Q: The target is an HD domain-containing protein from the Terrabacteria group, and the binder is a nanobody.

Target sequence: MKIPLLEFPLTGRTFDAFKLAREAHRGQVDRAGDPYILHPVYVANLAYRLTKDQADWENYVCAALLHDTVEDTKITLEDLEKSFPKEVTEAVRLLTHSPGKSYLDYVRSIRKSGNSVALMVKFCDLIHNSNLSRLPKVTAGDRKRVEKYKKAKAILAGEM

Starting nanobody: QVQLVESGGGLVQAGGSLKVSCAASGRTISTYSMAWFRQAPGKEREFVSGISWSDNIHYADSVKGRFTISRDNTKNTVSLQMDSLKPEDTAVYYCAAIRNRRVVQRLPGAYDYWGQGTQVTVSS

Predicted starting complex, target first:
């Protein structure tokens, strides 16, 4: 059983975000069969590495840890607003994909928002999701998803 | 609201095969993650197999290689083909559903909708 390795400091906020994400994703598995919590942790570790010299690095780490909780668990934005600042909860809102919006339109809306936390977290998210080497067996469906993720990265990078 | 009805259970000899099916009504399952759980007498309900609405598939280690889950959105069904059956597979098999999950969920408490179950009995 794989265990998440946290590469960012545990503050009150980052600890609370990690605990909530771990509990919310409990029992979920990714396409590789690993505990799903490993994905938000990977995204948070990368976001920390890219933002650690910024005063607001905690917002990036917390948003990364929480970025799939509204989309993939019973956690609501209202639940998050009780425990986290607006900078985190607004980023999570932007990162939550509505079922009626195409994936690329959802990515375009993040780019247009100008929200630096959401942009950074989505970029890190796409890096992890594009990594085929973490899959034990790569299918045609996996390759098709990576092509979609390449388009999404290009959309985000057009602002960079 | 989705309603789930399992069928296809029965008595089978060890080494045999059986297919159980879960028919859904009220809503299409195309946006649902579906799973099979089972419960033997005196034991806790345990995860058998799941298929997310984005077609991620997982199996419990005890059934991997022997069981196959599939989904037919046009018939609004989820099926579990069970091959190389063992007496340890004897249980009531339950179909479960939860809306809008891209990932497979192994915990029974996370599922909102349940069928009433179908008995599978594997004799020696």
């Amino acid at each position: 059983m794989k265990i998440p390795l946290l590469e960012f400091p545990l503050t009150g906020r980052t600890f609370d975000a990690f605990k909530l994400a771990r509990e919310a994703h409990r029992g979920q598995v990714d396409r590789a069969g690993d505990p799903y919590i490993l994905h938000p942790v990977y995204v948070a570790n990368l976001a920390y590495r890219l933002t650690k010299d910024q005063a607001d690095w905690e917002n990036y780490v917390c948003a990364a840890l929480l970025h799939d909780t509204v989309e993939d668990t019973k956690i609501t934005l209202e639940d998050l607003e009780k425990s986290f600042p607006k900078e985190v909860t607004e980023a999570v809102r932007l990162l939550t994909h509505s079922p009626g919006k195409s994936y690329l339109d959802y990515v375009r809306s993040i780019r247009k928002s100008g929200n630096s936390v959401a942009l950074m977290v989505k970029f890190c998210d796409l890096i992890h999701n594009s990594n085929l080497s973490r899959l034990p067996k790569v299918t045609a469906g996996d390759r098709k998803r990576v092509e979609k993720y390449k388009k999404a990265k290009a959309i985000l990078a057009g602002e960079m | 609201q989705v309603q789930l009805v399992e069928s296809g259970g029965g008595l089978v000899q060890a080494g045999g095969s059986l297919k159980v099916s879960c028919a859904a009504s009220g809503r299409t399952i195309s946006t649902y993650s579906m799973a099979w759980f089972r419960q033997a007498p005196g034991k806790e309900r345990e995860f058998v197999s799941g298929i997310s609405w984005s077609d991620n598939i997982h199996y419990a280690d005890s059934v991997k290689g022997r069981f196959t889950i599939s989904r037919d959105n046009t018939k609004n069904t989820v099926s579990l083909q069970m091959d190389s059956l063992k007496p340890e597979d004897t249980a009531v098999y339950y179909c479960a559903a939860i809306r809008n999950r891209r990932v497979v969920q192994r915990l029974p408490g996370a599922y909102d909708y349940w069928g009433q179950g179908t008995q599978v009995t594997v004799s020696s």

How does this design sit on the target?

A: Its CDR3 lies along the target's R26–V29 loop and reaches an acidic patch at target D68, E71 and D72, while CDR2 meets target V29 and R31. Numbering is sequential along each chain, with no antibody scheme. All structures and outcomes here come from comparing computed models, not from measurement.

Q: The first trial is V103H, at a CDR3 valine resting against target Q28 and Y36. What happens?

A: The swap is favored by the calculation and joins the parent sequence, the best design so far, on which each trial builds. H103 keeps those contacts, reaches target D72, and hydrogen bonds to Y36 and D72. Its ring nitrogens probably satisfy polar groups that valine cannot.

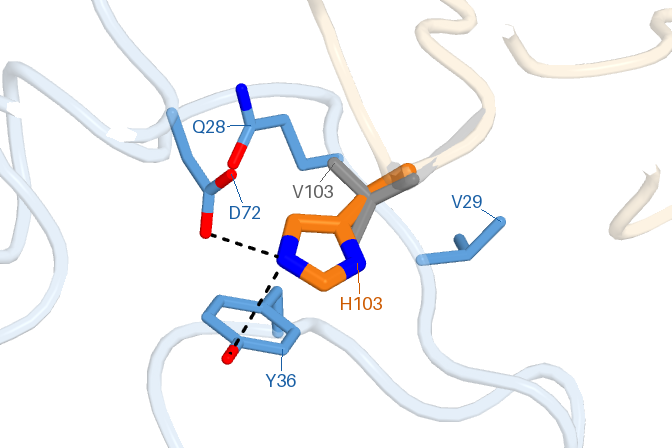
V103H, with the old side chain gray, the new one orange, and target Q28, V29, Y36 and D72 blue. Dashes in these pictures mark polar contacts in a single prediction; the text follows the consensus of the predictions, so the two can differ.

Q: In CDR2, N56 lies against target R31 and hydrogen bonds to it. What about N56D?

A: It is predicted to bind far worse, and the nanobody has no reliable placement. Aspartate beside arginine looks attractive on paper, so the contacts do not explain this.

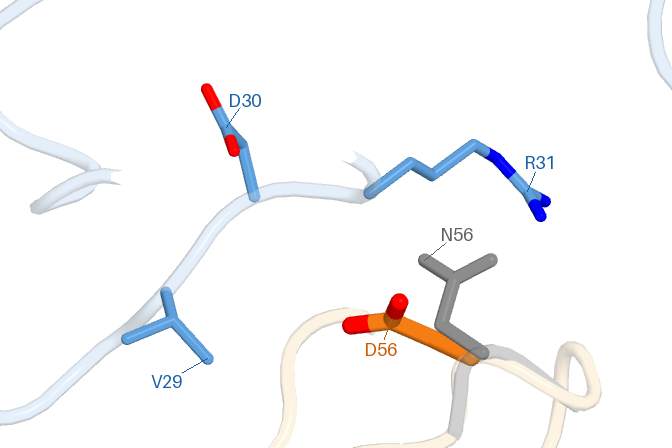
N56D laid onto the earlier design's pose, near target V29, D30 and R31.

Q: Binder Q105 hydrogen bonds to the backbone of target R26 and touches G27. How does Q105L fare?

A: It is far inferior by the score, with no dependable pose. Leucine's side chain cannot hydrogen bond, so the loop plausibly loses an anchor.

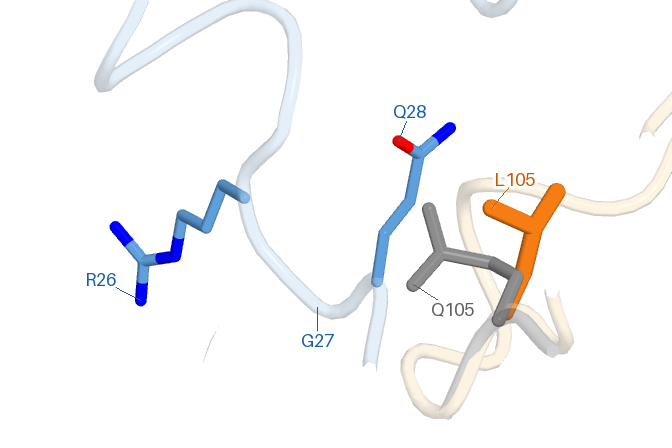
Q105L laid onto the earlier design's pose, beside target R26, G27 and Q28.

Q: Next come I98M, R101K and L107F together. I98 grazes target K74, R101 rests on target D72 and T73, and L107 covers target R26 and G27. The result?

A: The calculation strongly disfavors the set. No trustworthy complex emerges, and this trial alone cannot divide the blame.

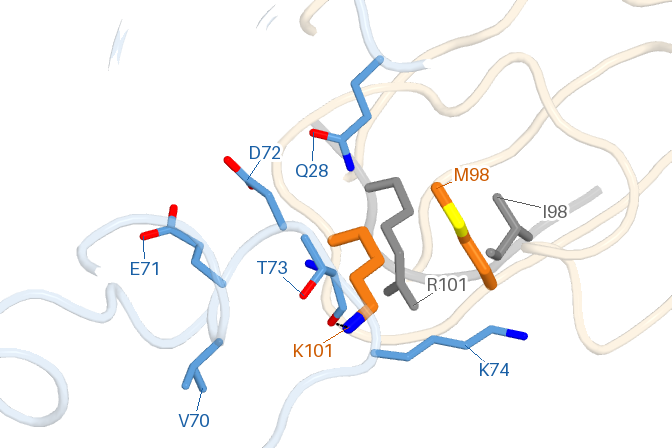
R101K and I98M, with target Q28, E71, D72, T73 and K74.

Q: What of N100M, R102S and R106Y? N100 brushes target E71, and R102 forms salt bridges with target D68, E71 and D72. R106 pairs backbones with target G27 and leans on V29.

A: This variant is predicted to bind much worse. Its placement is uncertain. Taking a positive charge from the acidic patch is a likely cause, though R102S is not tested separately.

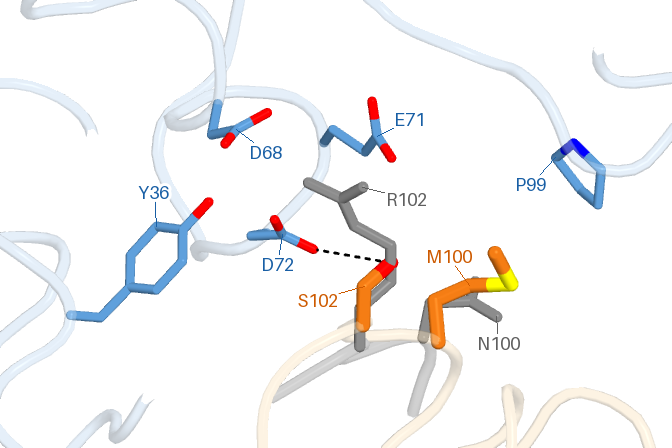
R102S and N100M, with target Y36, D68, E71, D72 and P99.

Q: And R101K alone, at the arginine lying against target D72 and T73?

A: By the score it is far inferior, and the model settles on no clear pose. Lysine keeps the charge, so arginine's reach or flat guanidinium group may be what matters. This swap could by itself account for the earlier loss with I98M and L107F.

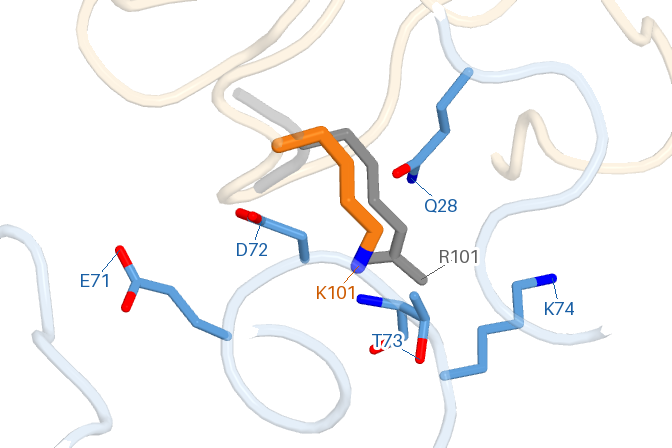
R101K beside target Q28, E71, D72, T73 and K74.

Q: Another trial combines V104S, Q105E and D112V. V104 nestles against target V29 and pairs backbones with it, Q105 bonds to target R26's backbone, and D112 forms a salt bridge with target K74. How does it go?

A: It is heavily disfavored by the calculation, leaving no pose to trust. Serine offers less nonpolar surface, glutamate lacks glutamine's hydrogen bond donor, and valine cannot pair with lysine. Any of these might contribute.

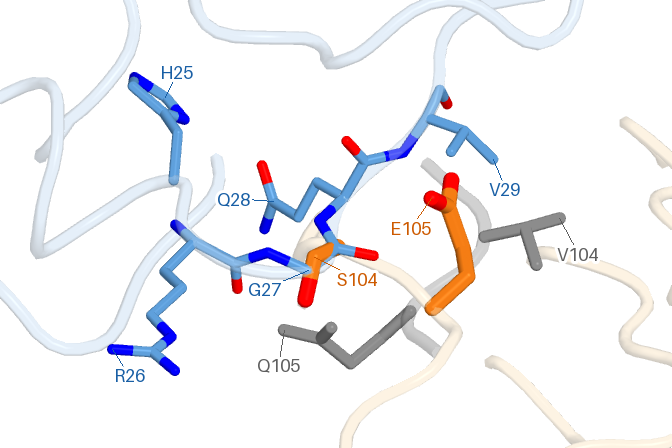
Q105E and V104S laid onto the earlier design's pose, along target H25 through V29.

Q: What does L107H do, where leucine sits over target R26 and G27?

A: Predicted binding is far worse, and the complex is poorly defined. Leucine probably provides a nonpolar cover for this loop that the more polar, flat histidine does not reproduce.

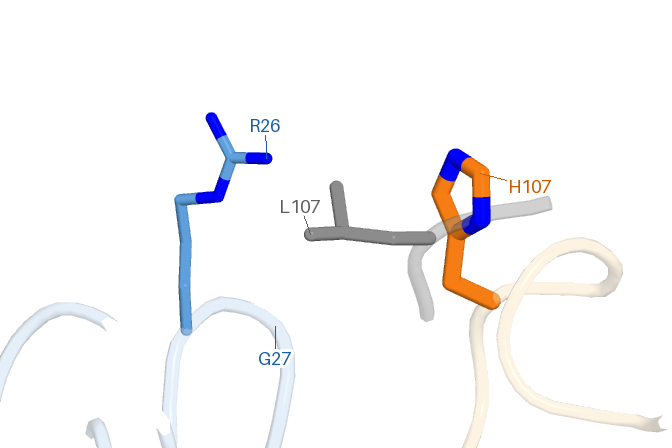
L107H next to target R26 and G27.

Q: Suppose N56Y, H103K and V104S come together. N56 bonds to target R31, H103 to target Y36 and D72, and V104 lies along target V29.

A: That design is much inferior by the score. Without a credible pose the cause stays open, although a flexible lysine may be a poor substitute for a ring at 103.

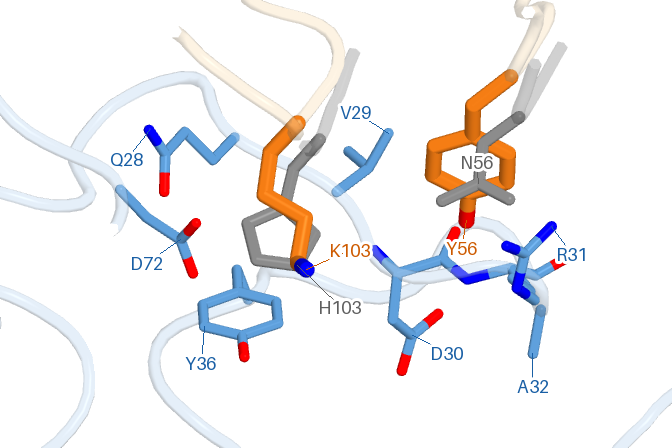
H103K and N56Y, with target Q28 through A32, Y36 and D72.

Q: How about N56S, N100R and L107R? N56 bonds to target R31, N100 just reaches target E71, and L107 rests on target R26 and G27.

A: The calculation disfavors them by a wide margin. S56 still touches R31 but loses the hydrogen bond, and R100 meets target P99. R107 bonds to R26's backbone while bringing positive charge close to that arginine. Repulsion and the lost bond may outweigh the gains, which include a backbone hydrogen bond from binder R102 to target D72.

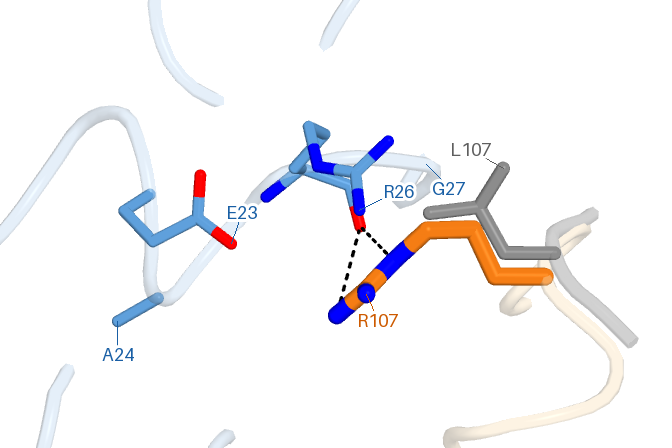
L107R with target E23, A24, R26 and G27.

Q: Now take I98F, R102Q and R106Y. I98 skims target K74, R102 bridges the acidic patch, and R106 contacts target G27 and V29. What follows?

A: They are predicted to bind far worse. F98 settles against target T73 and K74, and Y106 keeps the backbone pairing, but Q102 has only a hydrogen bond to target E71 in place of the salt bridges. Binder N100 gains a bond to target D72's backbone, while N56 and H103 lose theirs to target R31 and Y36. Lost charge at 102 is again a suspect, without being isolated.

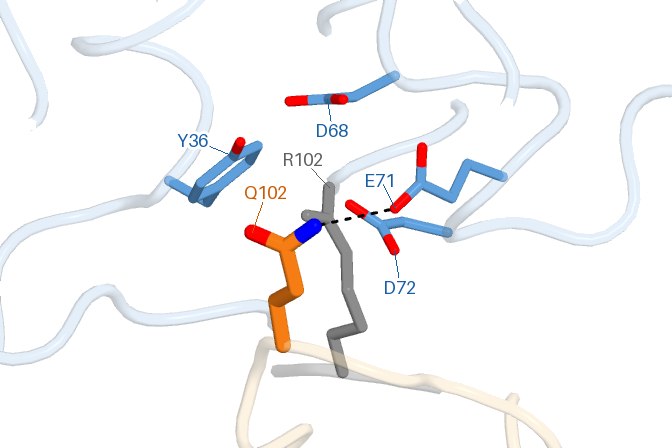
R102Q among target Y36, D68, E71 and D72.

Q: What about R101L, H103V and Q105N? R101 touches target D72 and T73, H103 bonds to target Y36 and D72, and Q105 bonds to target R26's backbone.

A: The combination is inferior by the score. L101 only grazes target Q28 and D72, and V103 gives up histidine's hydrogen bonds. N105 retains the bond to R26, so the contacts point more toward the other swaps.

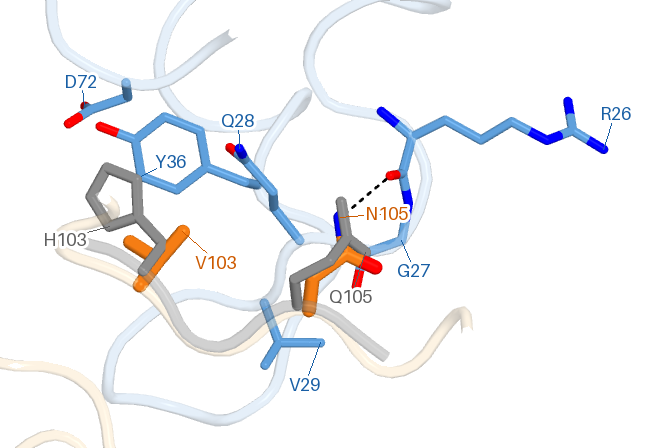
H103V and Q105N, with target R26 through V29, Y36 and D72.

Q: H103G removes the ring that sits among target Q28, Y36 and D72. What is the effect?

A: It is strongly disfavored by the calculation. G103 hardly reaches target V29 and Y36. New contacts elsewhere, including a backbone hydrogen bond from binder S54 to target R31, apparently cannot offset the vacated space and a possibly looser loop.

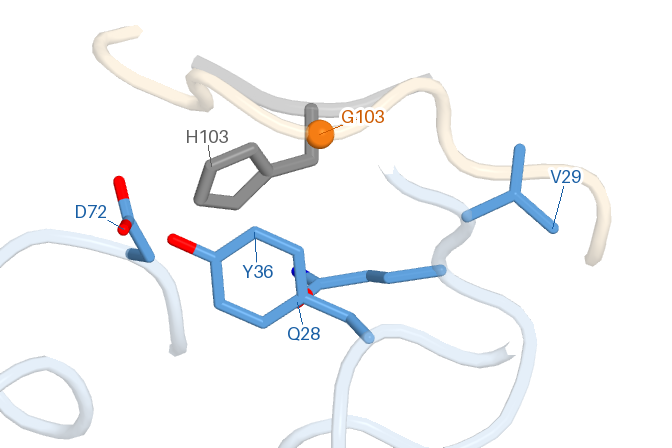
H103G with target Q28, V29, Y36 and D72.

Q: And R101E, Q105T and A110I? R101 lies on target D72 and T73, Q105 holds target R26's backbone, and A110 brushes target K74.

A: Binding is predicted to be much worse, with no convincing placement. Glutamate might be repelled by target D72, and threonine may be too short to reach R26, but their effects cannot be separated.

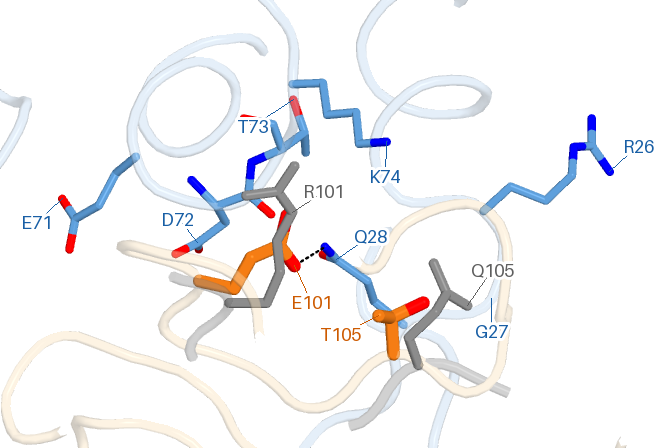
R101E and Q105T, with target R26 through Q28 and E71 through K74.

Q: How does H103W fare, given histidine's contact with target Q28 and its bonds to Y36 and D72?

A: It is predicted to bind better, and W103 enters the parent sequence. Tryptophan keeps a hydrogen bond to D72, touches Y36 without bonding to it, and extends to target D30 and R31. The larger ring probably fills the site more fully while still offering an NH donor.

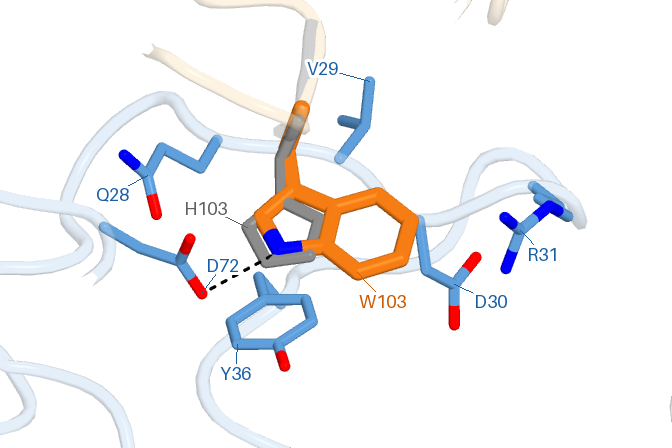
H103W among target Q28, V29, D30, R31, Y36 and D72.

Q: On that parent, what do Q105N, R106I and A110E do? Q105 bonds to target R26's backbone, R106 pairs with target G27 and touches V29, and A110 has slight contact with target K74.

A: The set is superior by the score, and all three swaps carry forward. N105 and I106 preserve the hydrogen bonds, I106 lies against G27, and E110 forms a salt bridge with R26. Binder H58 gains contact with target G33, while D112 loses its bridge to K74. Better charge matching around R26 may explain the gain, though no swap can take sole credit.

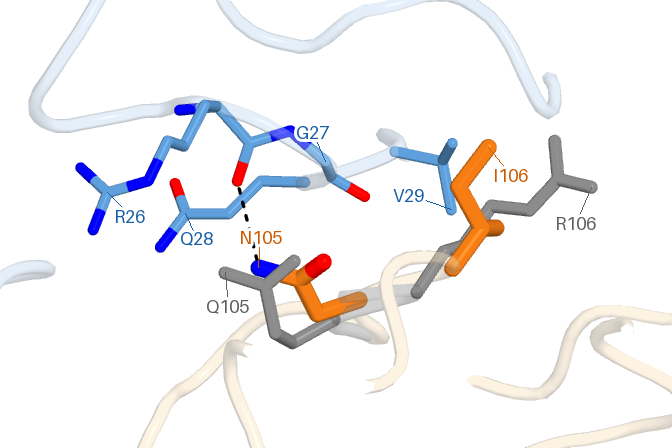
Q105N and R106I along target R26, G27, Q28 and V29.

Q: Binder N105 now bonds to target R26's backbone and touches G27. What about N105Y?

A: The calculation disfavors it sharply. Y105 bonds instead to target Q28 and the backbone of D72. The bridge from binder D112 to target K74 returns, but E110 loses target R26 and H58 loses target G33. The bulky ring seems to shift how the loop sits.

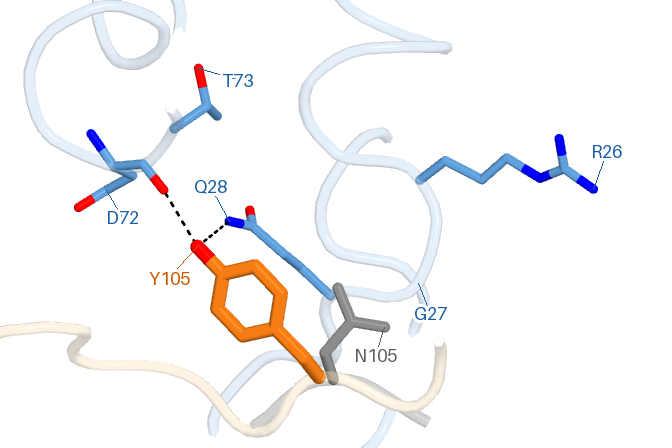
N105Y with target R26, G27, Q28, D72 and T73.

Q: Which design comes out best overall?

A: The one carrying V103W, Q105N, R106I and A110E relative to the start. It is predicted to bind far better than the starting nanobody, and its interface is modelled with confidence.

Final sequence: QVQLVESGGGLVQAGGSLKVSCAASGRTISTYSMAWFRQAPGKEREFVSGISWSDNIHYADSVKGRFTISRDNTKNTVSLQMDSLKPEDTAVYYCAAIRNRRWVNILPGEYDYWGQGTQVTVSS

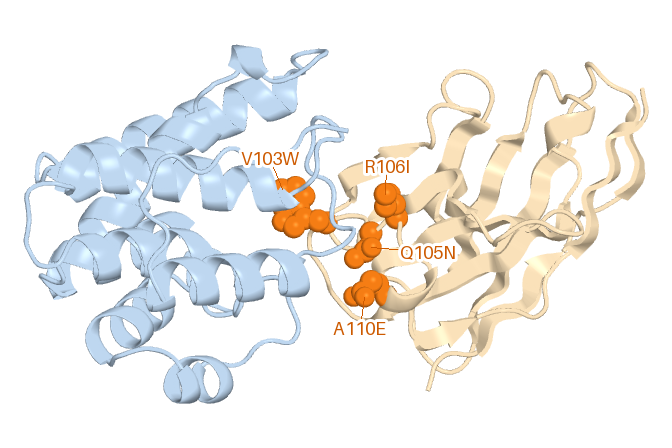
The whole final complex, with the target pale blue, the binder pale orange, and side chains that differ from the start as orange spheres.

Q: What does this target want from a binder?

A: The predictions favor a CDR3 that grips both the target's R26–R31 loop and its acidic patch. On the acidic side, they favor arginine at 101, where even lysine falls short, and at 102, facing target D68, E71 and D72. Position 103 does best with a ring that can donate a hydrogen bond to D72, tryptophan ahead of histidine.

Along the loop, binder V104 and I106 pair backbones with target V29 and G27, supported by H58 from CDR2. The favored designs have an amide at 105 for target R26's backbone and leucine at 107. Glutamate at 110 complements R26, although it appears only alongside other swaps.

Single swaps argue against aspartate at 56, glycine at 103, leucine or tyrosine at 105, and histidine at 107. Combined swaps suggest, less firmly, avoiding a neutral residue at 102 or a positive charge at 107 beside target R26.